Client: Which surface of the target does the binder cover?

Consultant: Several strands and their adjoining loops on a ChsH2 C-terminal OB-fold domain-containing protein from Bacillales. Every structure and binding outcome here is computed, not measured.

Client: The target sequence is: MAMVQVYECTQCEKKFAQQKWICPKCKNTEFHIKEVSGEGKVFSFTTIHVSSQEFSHLTPYSVALVDLQDGVRLTGRIMEKVEINDKVKCISNEDNTFVFEKISGIAGN

The starting 77-residue minibinder is: SQEREFSMNEFLEYLAKHLEKFIGKSPKEIREIIEKLFEEFVEQNGLEGISEEERDERIDEAEEVIIFILKQFFKNS

Structure prediction before any mutation:
């Protein structure tokens, strides 16, 4: 299940990944938490290639900006190789860190 | 001699090559460094036509990415 909690402005319905005190679009101060699909597409990414013994288990991985279907853009970690427009789903939000994985779509060899 | 369009992937790759500049810096300093690197990237690639609104939006996104990356490093050290 790939659902993500976001903050939705109660007036203009714009969604944000992080809590806001004032909506930057319409200046409303009230938000509610909404669950949205955590499925999206990679908008951009950078791949971390750190060659050190301390970080070998972290590389290679990508940090990506992911566009969710409902229009919110999230920053998250992907532990596999990705390209722009790859379809991904959110699998974790541990330590306020979104983690995504690619949607293979089809079981195959 | 050829005009280019702004690429967020190319900009993030540029920033990733300069990760050492961000180590030990405050959030304010990180943003200032990103702004400087953005101006360098724009100049090097002939992208001076980018709007102020798009510039600000791309820098906001880049700052979030850089801070995210640094948290990964500091969390493990």
């Amino acid at each position: 299940m790939a659902m993500v909690q976001v903050y939705e402005c109660t007036q203009c319905e714009k969604k944000f990944a992080q809590q806001k005190w004032i909506c930057p679009k319409c200046k409303n101060t009230e938000f509610h938490i909404k669950e949205v699909s955590g499925e999206g597409k990679v908008f951009s990414f950078t791949t971390i290639h750190v060659s050190s013994q301390e970080f070998s288990h972290l590389t290679p991985y990508s940090v990506a900006l992911v566009d969710l279907q409902d229009g919110v853009r999230l920053t998250g970690r992907i532990m596999e190789k990705v390209e722009i427009n790859d379809k991904v789903k959110c699998i974790s939000n541990e330590d306020n860190t979104f983690v995504f994985e690619k949607i293979s779509g089809i079981a195959g060899n | 001699s050829q005009e280019r369009e702004f690429s967020m992937n190319e900009f993030l790759e540029y920033l990733a090559k300069h990760l050492e500049k961000f180590i030990g810096k405050s959030p304010k300093e990180i943003r200032e460094i990103i702004e400087k690197l953005f101006e360098e990237f724009v100049e090097q690639n002939g992208l001076e036509g980018i709007s102020e609104e798009e510039r600000d939006e791309r820098i906001d996104e880049a700052e979030e990415v850089i801070i995210f990356i640094l948290k990964q490093f500091f969390k493990n050290s």

The first variant has binder mutations E13V and E61V. E13 grazes target T46, while E61 rests on target L65 and forms a salt bridge with target R73. Would it hold more firmly?

Consultant: No, less firmly, by prediction, so the start remains the running best. V13 still grazes T46, and V61 keeps L65 but loses the salt bridge. That loss is a plausible cause, though neither mutation is isolated.

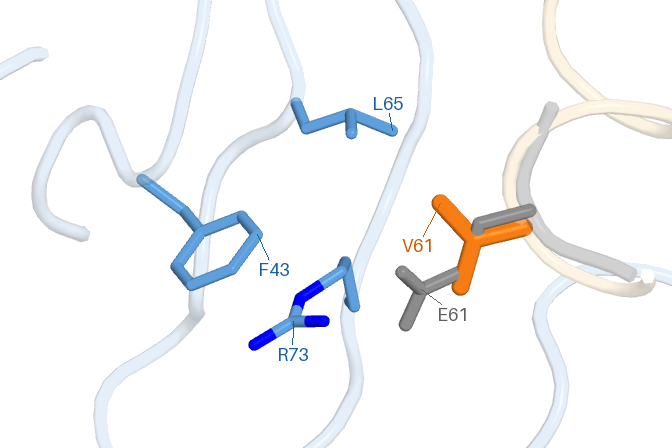
E61V near target F43, L65 and R73, with the old side chain gray, the new one orange and target residues blue. Here and below, any dashes link polar atoms that lie close in one sampled model; the text goes by what most predictions agree on, which may be fewer bonds.

Client: Does it attach better with E13R and F73I? Binder F73 lies against target I48, V50 and F55.

Consultant: No, predicted attachment is about as before, so neither is kept. R13 skims target T46, and I73 retains only F55, suggesting that the ring's other contacts are dispensable.

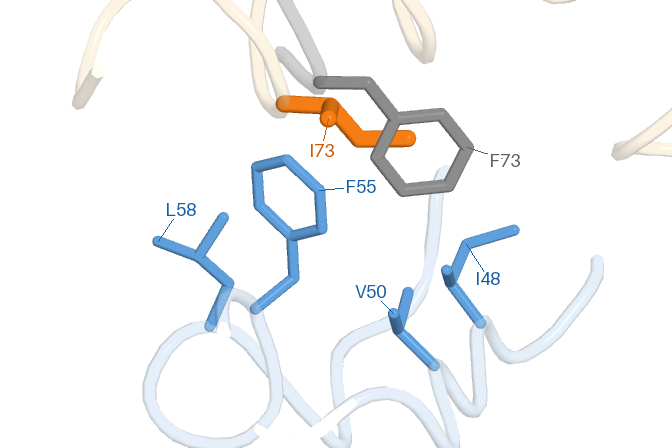
F73I with target I48, V50, F55 and L58.

Client: How do M8D and E61F affect the bound state? They replace the salt-bridging glutamate and a methionine touching target F43, S44 and L65.

Consultant: The modelled bound state is greatly destabilised, and both are dropped. No reliable pose emerges. Placing a charge against a hydrophobic patch and removing the salt bridge could each contribute.

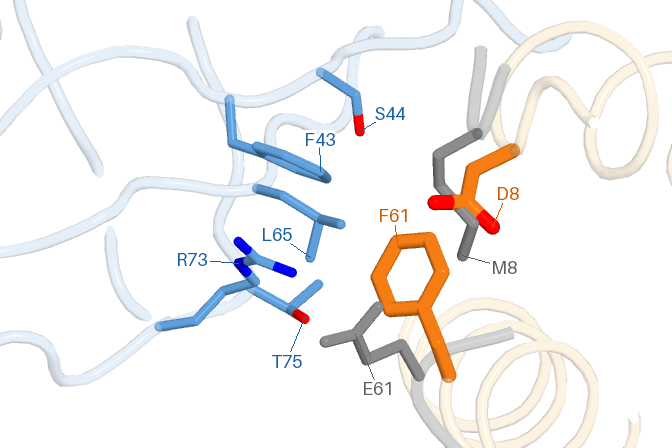
M8D and E61F with target F43, S44, L65, R73 and T75.

Client: Binder V65 sits against target L65. Would V65I give a firmer hold?

Consultant: No, a weaker one is predicted, so valine stays. Isoleucine reaches target V63 and T75 as well as L65, but its extra bulk may keep the helix from seating comfortably.

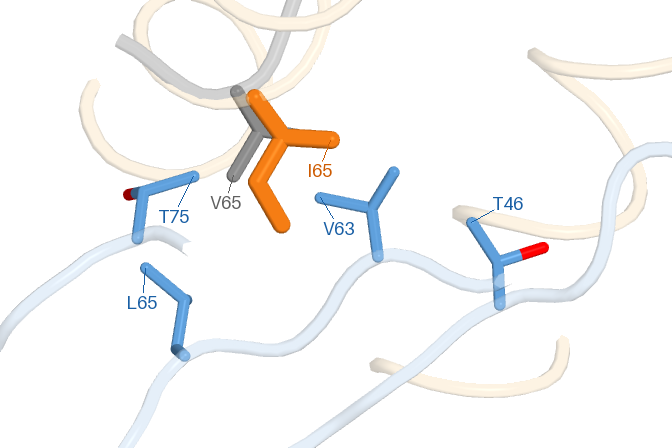
V65I with target T46, V63, L65 and T75.

Client: Do M8H and F68M improve attachment? Binder M8 covers the patch around target F43, and binder F68 spans target V63, T75, G76, R77 and T97.

Consultant: No, the variant is expected to attach less well and is set aside. Its placement is too uncertain to assign contacts. Histidine may be too polar for that patch, but either mutation could be responsible.

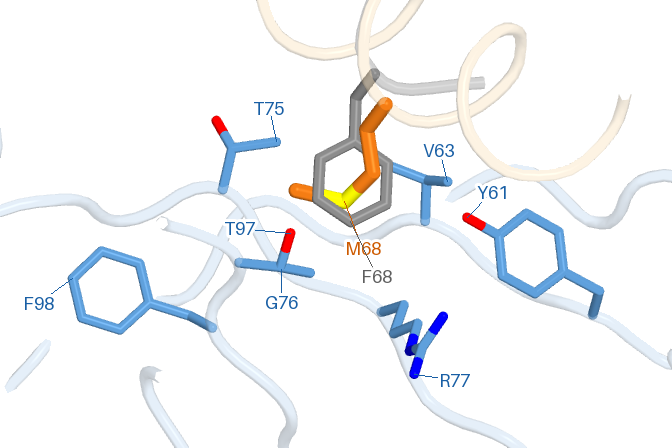
F68M with target Y61, V63, T75, G76, R77, T97 and F98.

Client: What happens to the bound state with E13Q, beside target T46, and F68N, replacing that same broad ring?

Consultant: It is essentially unaltered in the model, and neither is kept. Q13 brushes T46, while N68 touches only target V63 and T75. The ring seems less essential than its reach suggests.

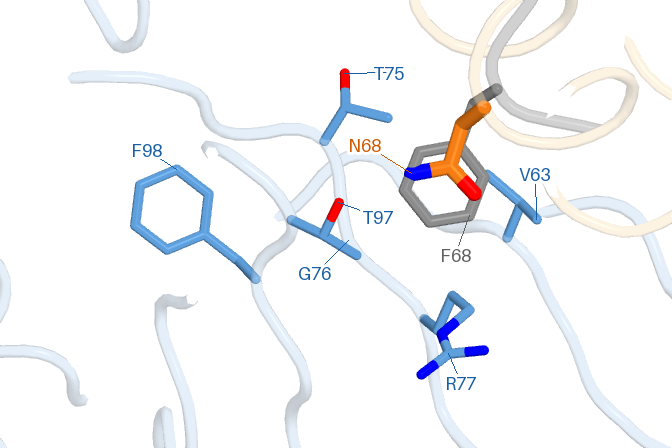
F68N with target V63, T75, G76, R77, T97 and F98.

Client: Would E13D and Q72L tighten the hold? Binder E13 scarcely meets target T46, and Q72 hydrogen-bonds to target R77.

Consultant: Yes, the predicted hold is firmer, making this the running best. D13 hydrogen-bonds to T46, L72 lies against target Y61, and binder E61 now also nestles against target R73. Leucine plausibly suits the aromatic ring, though this variant cannot divide the credit.

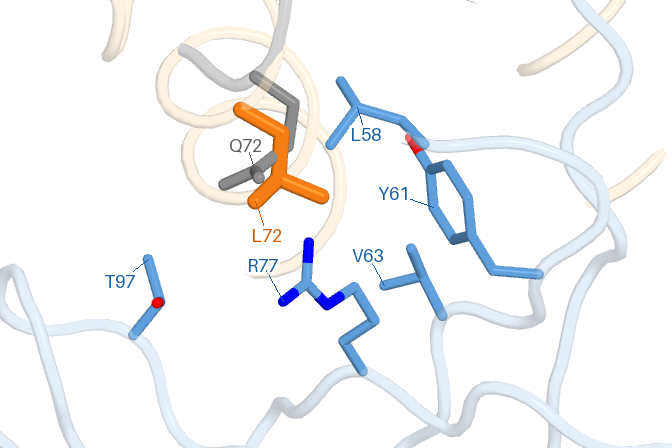
Q72L with target L58, Y61, V63, R77 and T97.

Client: Does that design attach better with R58L and F73R? Binder R58 sits near the like charge of target R73, and binder F73 now touches only target V50.

Consultant: No, computed attachment is about the same, so both are dropped. Neither new side chain makes a lasting target contact. Relieving the repulsion may matter little, or lost packing may offset it.

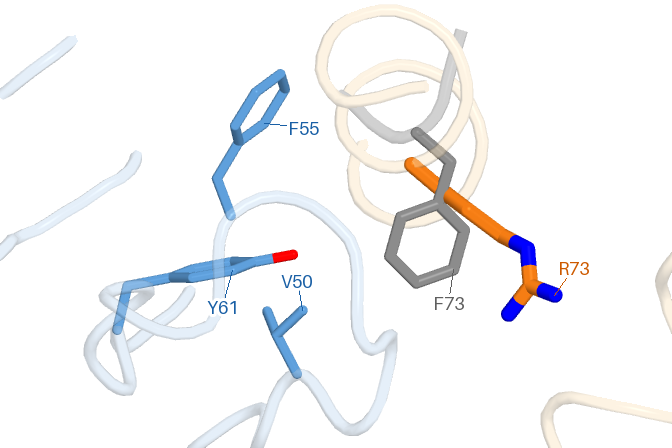
F73R with target V50, F55 and Y61.

Client: How does V65S, replacing the valine against target L65, affect the bound state?

Consultant: The prediction is destabilisation, so valine stays. Serine hydrogen-bonds to target T75 but gives up L65. Since isoleucine also fares worse, this site probably prefers a compact hydrophobic side chain.

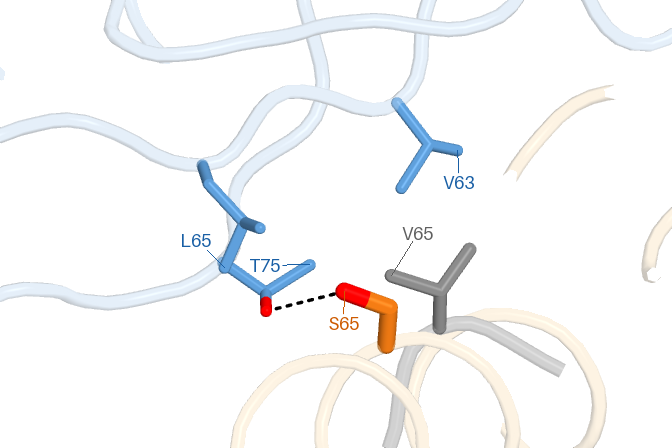
V65S with target V63, L65 and T75.

Client: Would the binder grip more firmly with F73E, replacing the ring on target V50?

Consultant: Yes, more firmly in the prediction, and this becomes the running best. E73 hydrogen-bonds to target Y61, and binder K71 gains a hydrogen bond to the backbone of target D95. Glutamate can accept a bond from the tyrosine hydroxyl, which may explain a gain not seen in the isoleucine or arginine variants.

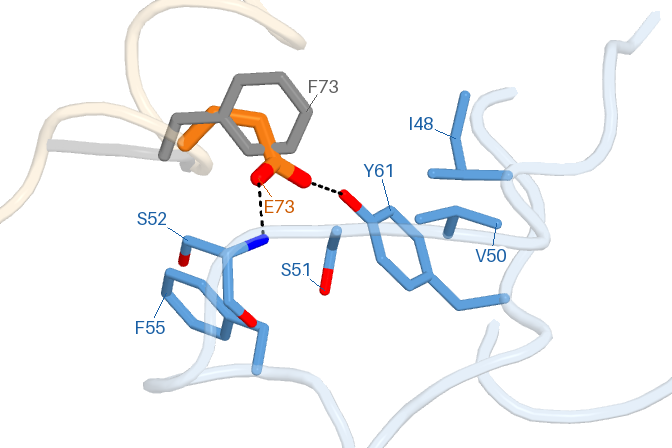
F73E with target I48, V50, S51, S52, F55 and Y61.

Client: Is attachment better with E64R and V65I? Binder E64 contacts target T75, and V65 contacts target L65.

Consultant: No, it is predicted to be far worse, and neither is kept. R64 hardly reaches T75, while I65 presses on target V63, A64, L65 and T75. Isoleucine is already unfavorable alone, and arginine may add repulsion from target R73.

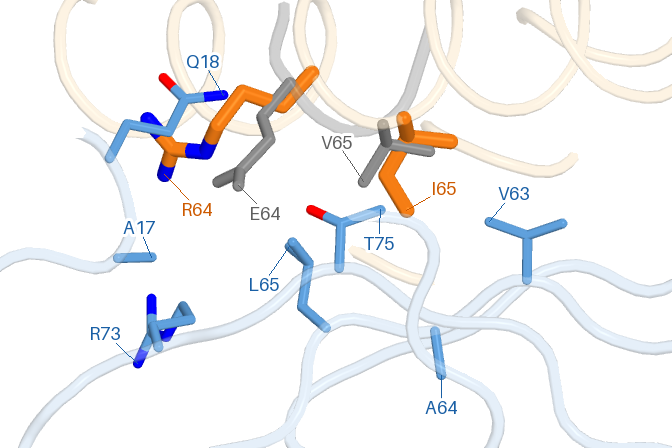
E64R and V65I with target A17, Q18, V63, A64, L65, R73 and T75.

Client: What does E5K do to the bound state? E5 lies in a binder loop with no persistent target contact.

Consultant: The computed bound state is about unchanged, so E5 stays. Lysine also makes no lasting contact, which probably explains this, although binder E73 gains a hydrogen bond to target S51.

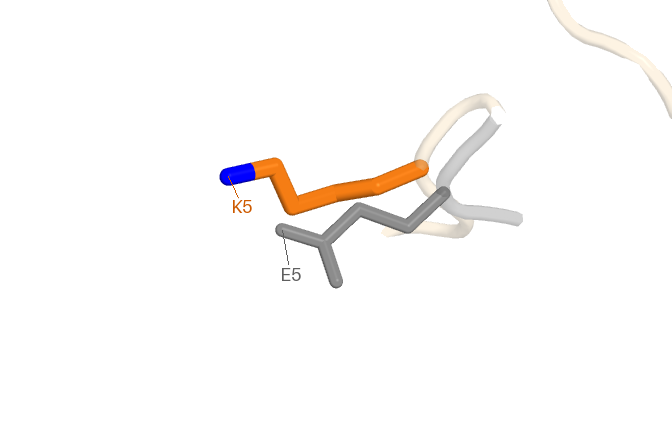
E5K, with no target residue near enough to draw.

Client: Would A16V and N76Q strengthen the hold? A16, in the binder's first helix, just brushes target T46, while loop residue N76 has no settled target contact.

Consultant: Yes, a firmer hold is predicted, and both enter the running best. V16 fits against target T46 and I48, while Q76 remains unengaged. Valine plausibly fills a gap, but no variant separates the two mutations.

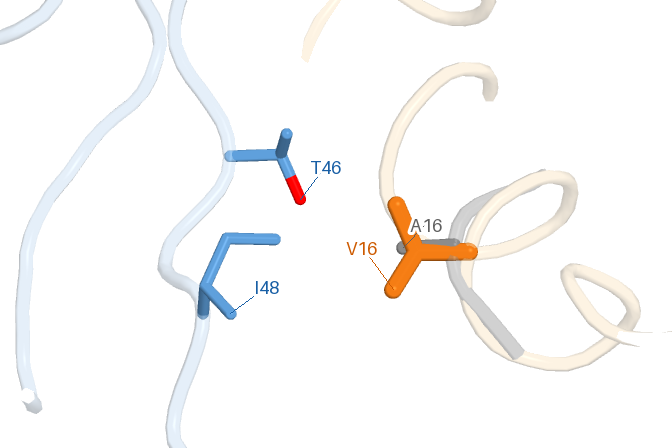
A16V with target T46 and I48.

Client: Does it attach better with H18N and D56Y? Both positions lie in binder helices without consistently touching the target.

Consultant: No, modelled attachment is much as before, and neither is kept. The new side chains also stay off the target, presumably too distant to matter.

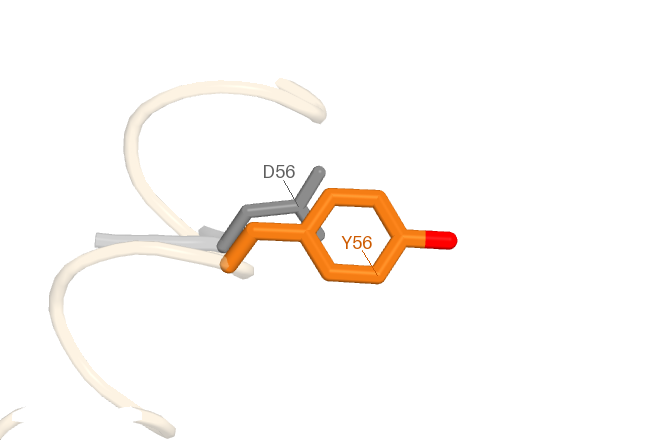
D56Y, with no target residue near enough to draw.

Client: How does H18N alone, at that noncontacting position, affect the bound state?

Consultant: It is predicted to be about unaltered, so histidine stays. Asparagine finds no target partner either, consistent with a position outside the interface.

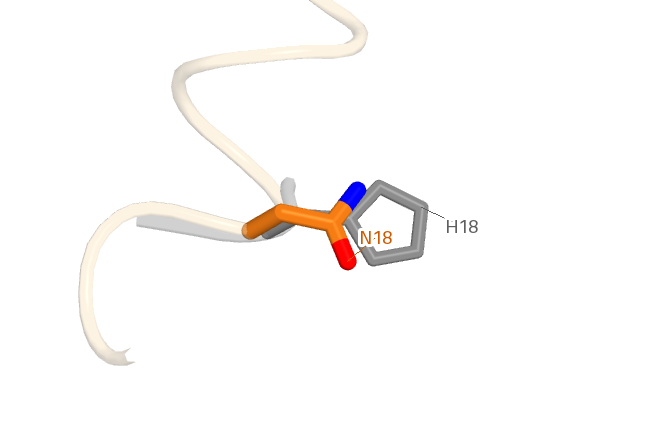
H18N, with no target residue near enough to draw.

Client: Binder E61 leans on target L65 and R73, forming a salt bridge with the latter. Would E61D hold more firmly?

Consultant: No, about as firmly by prediction, so E61 stays. Aspartate keeps both the L65 contact and the salt bridge, suggesting that charge matters more than length here.

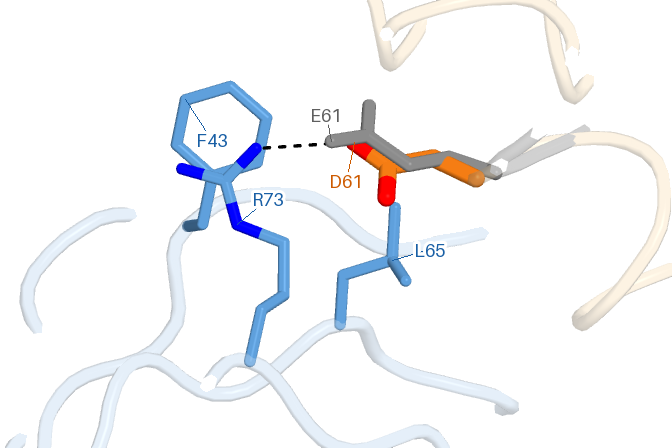
E61D with target F43, L65 and R73.

Client: Binder D13 hydrogen-bonds to target T46. Does D13K improve attachment?

Consultant: No, expected attachment is about the same, and D13 stays. Lysine merely grazes T46, so the hydrogen bond appears dispensable. That hints that Q72L matters more in the earlier pairing with E13D.

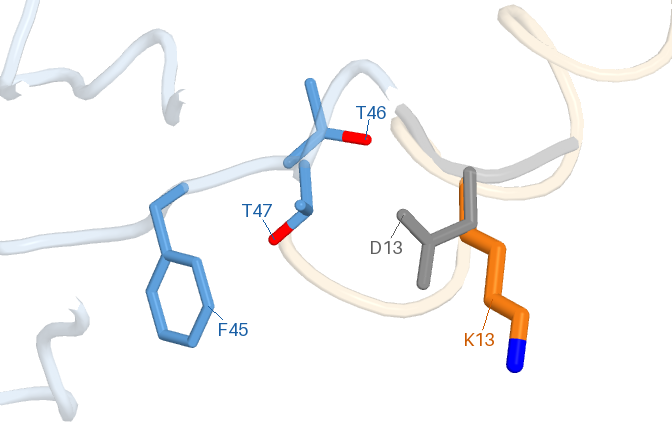
D13K with target F45, T46 and T47.

Client: Which design is best overall?

Consultant: The one carrying E13D, A16V, Q72L, F73E and N76Q. It is predicted to bind far better than the start, with a confidently modelled interface.

Its sequence is: SQEREFSMNEFLDYLVKHLEKFIGKSPKEIREIIEKLFEEFVEQNGLEGISEEERDERIDEAEEVIIFILKLEFKQS

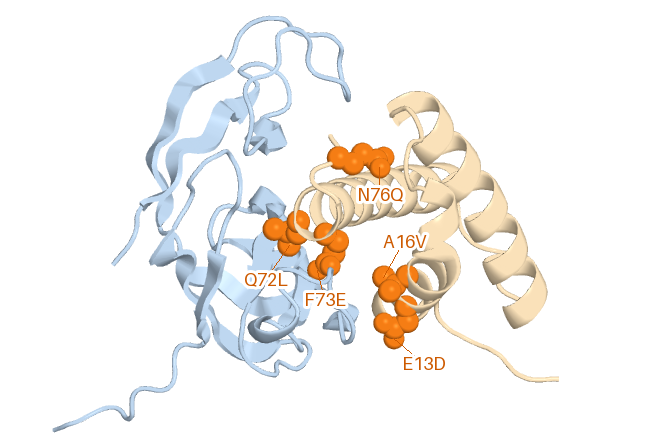
The final complex, with the target pale blue, the binder pale orange and side chains that differ from the start as orange spheres.

Client: What does this target want from a binder?

Consultant: The predictions favor two helices laying hydrophobic side chains across the strands, flanked by polar contacts. On the binder's first helix, M8 covers target F43 and L65, N9 hydrogen-bonds to target S44 and the F45 backbone, L12 meets target T46, and V16 meets target T46 and I48.

On the binder's third helix, they favor an acid at 61 for target R73, valine at 65 for target L65, and leucine at 72 with glutamate at 73 around target Y61. In the final model, that glutamate also hydrogen-bonds to target S51 and the S52 backbone. Binder F68 and I69 cover target V63, and K71 bonds to target D95 and T97. The roles of N9, L12, I69 and K71 rest on modelled contacts alone, while positions 13 and 68 seem to tolerate some change.

The predictions argue against a larger or polar side chain at binder position 65 and, less certainly because those mutations come in pairs, against a polar residue at 8 or losing the acid at 61. Extra contacts alone do not ensure stronger predicted binding.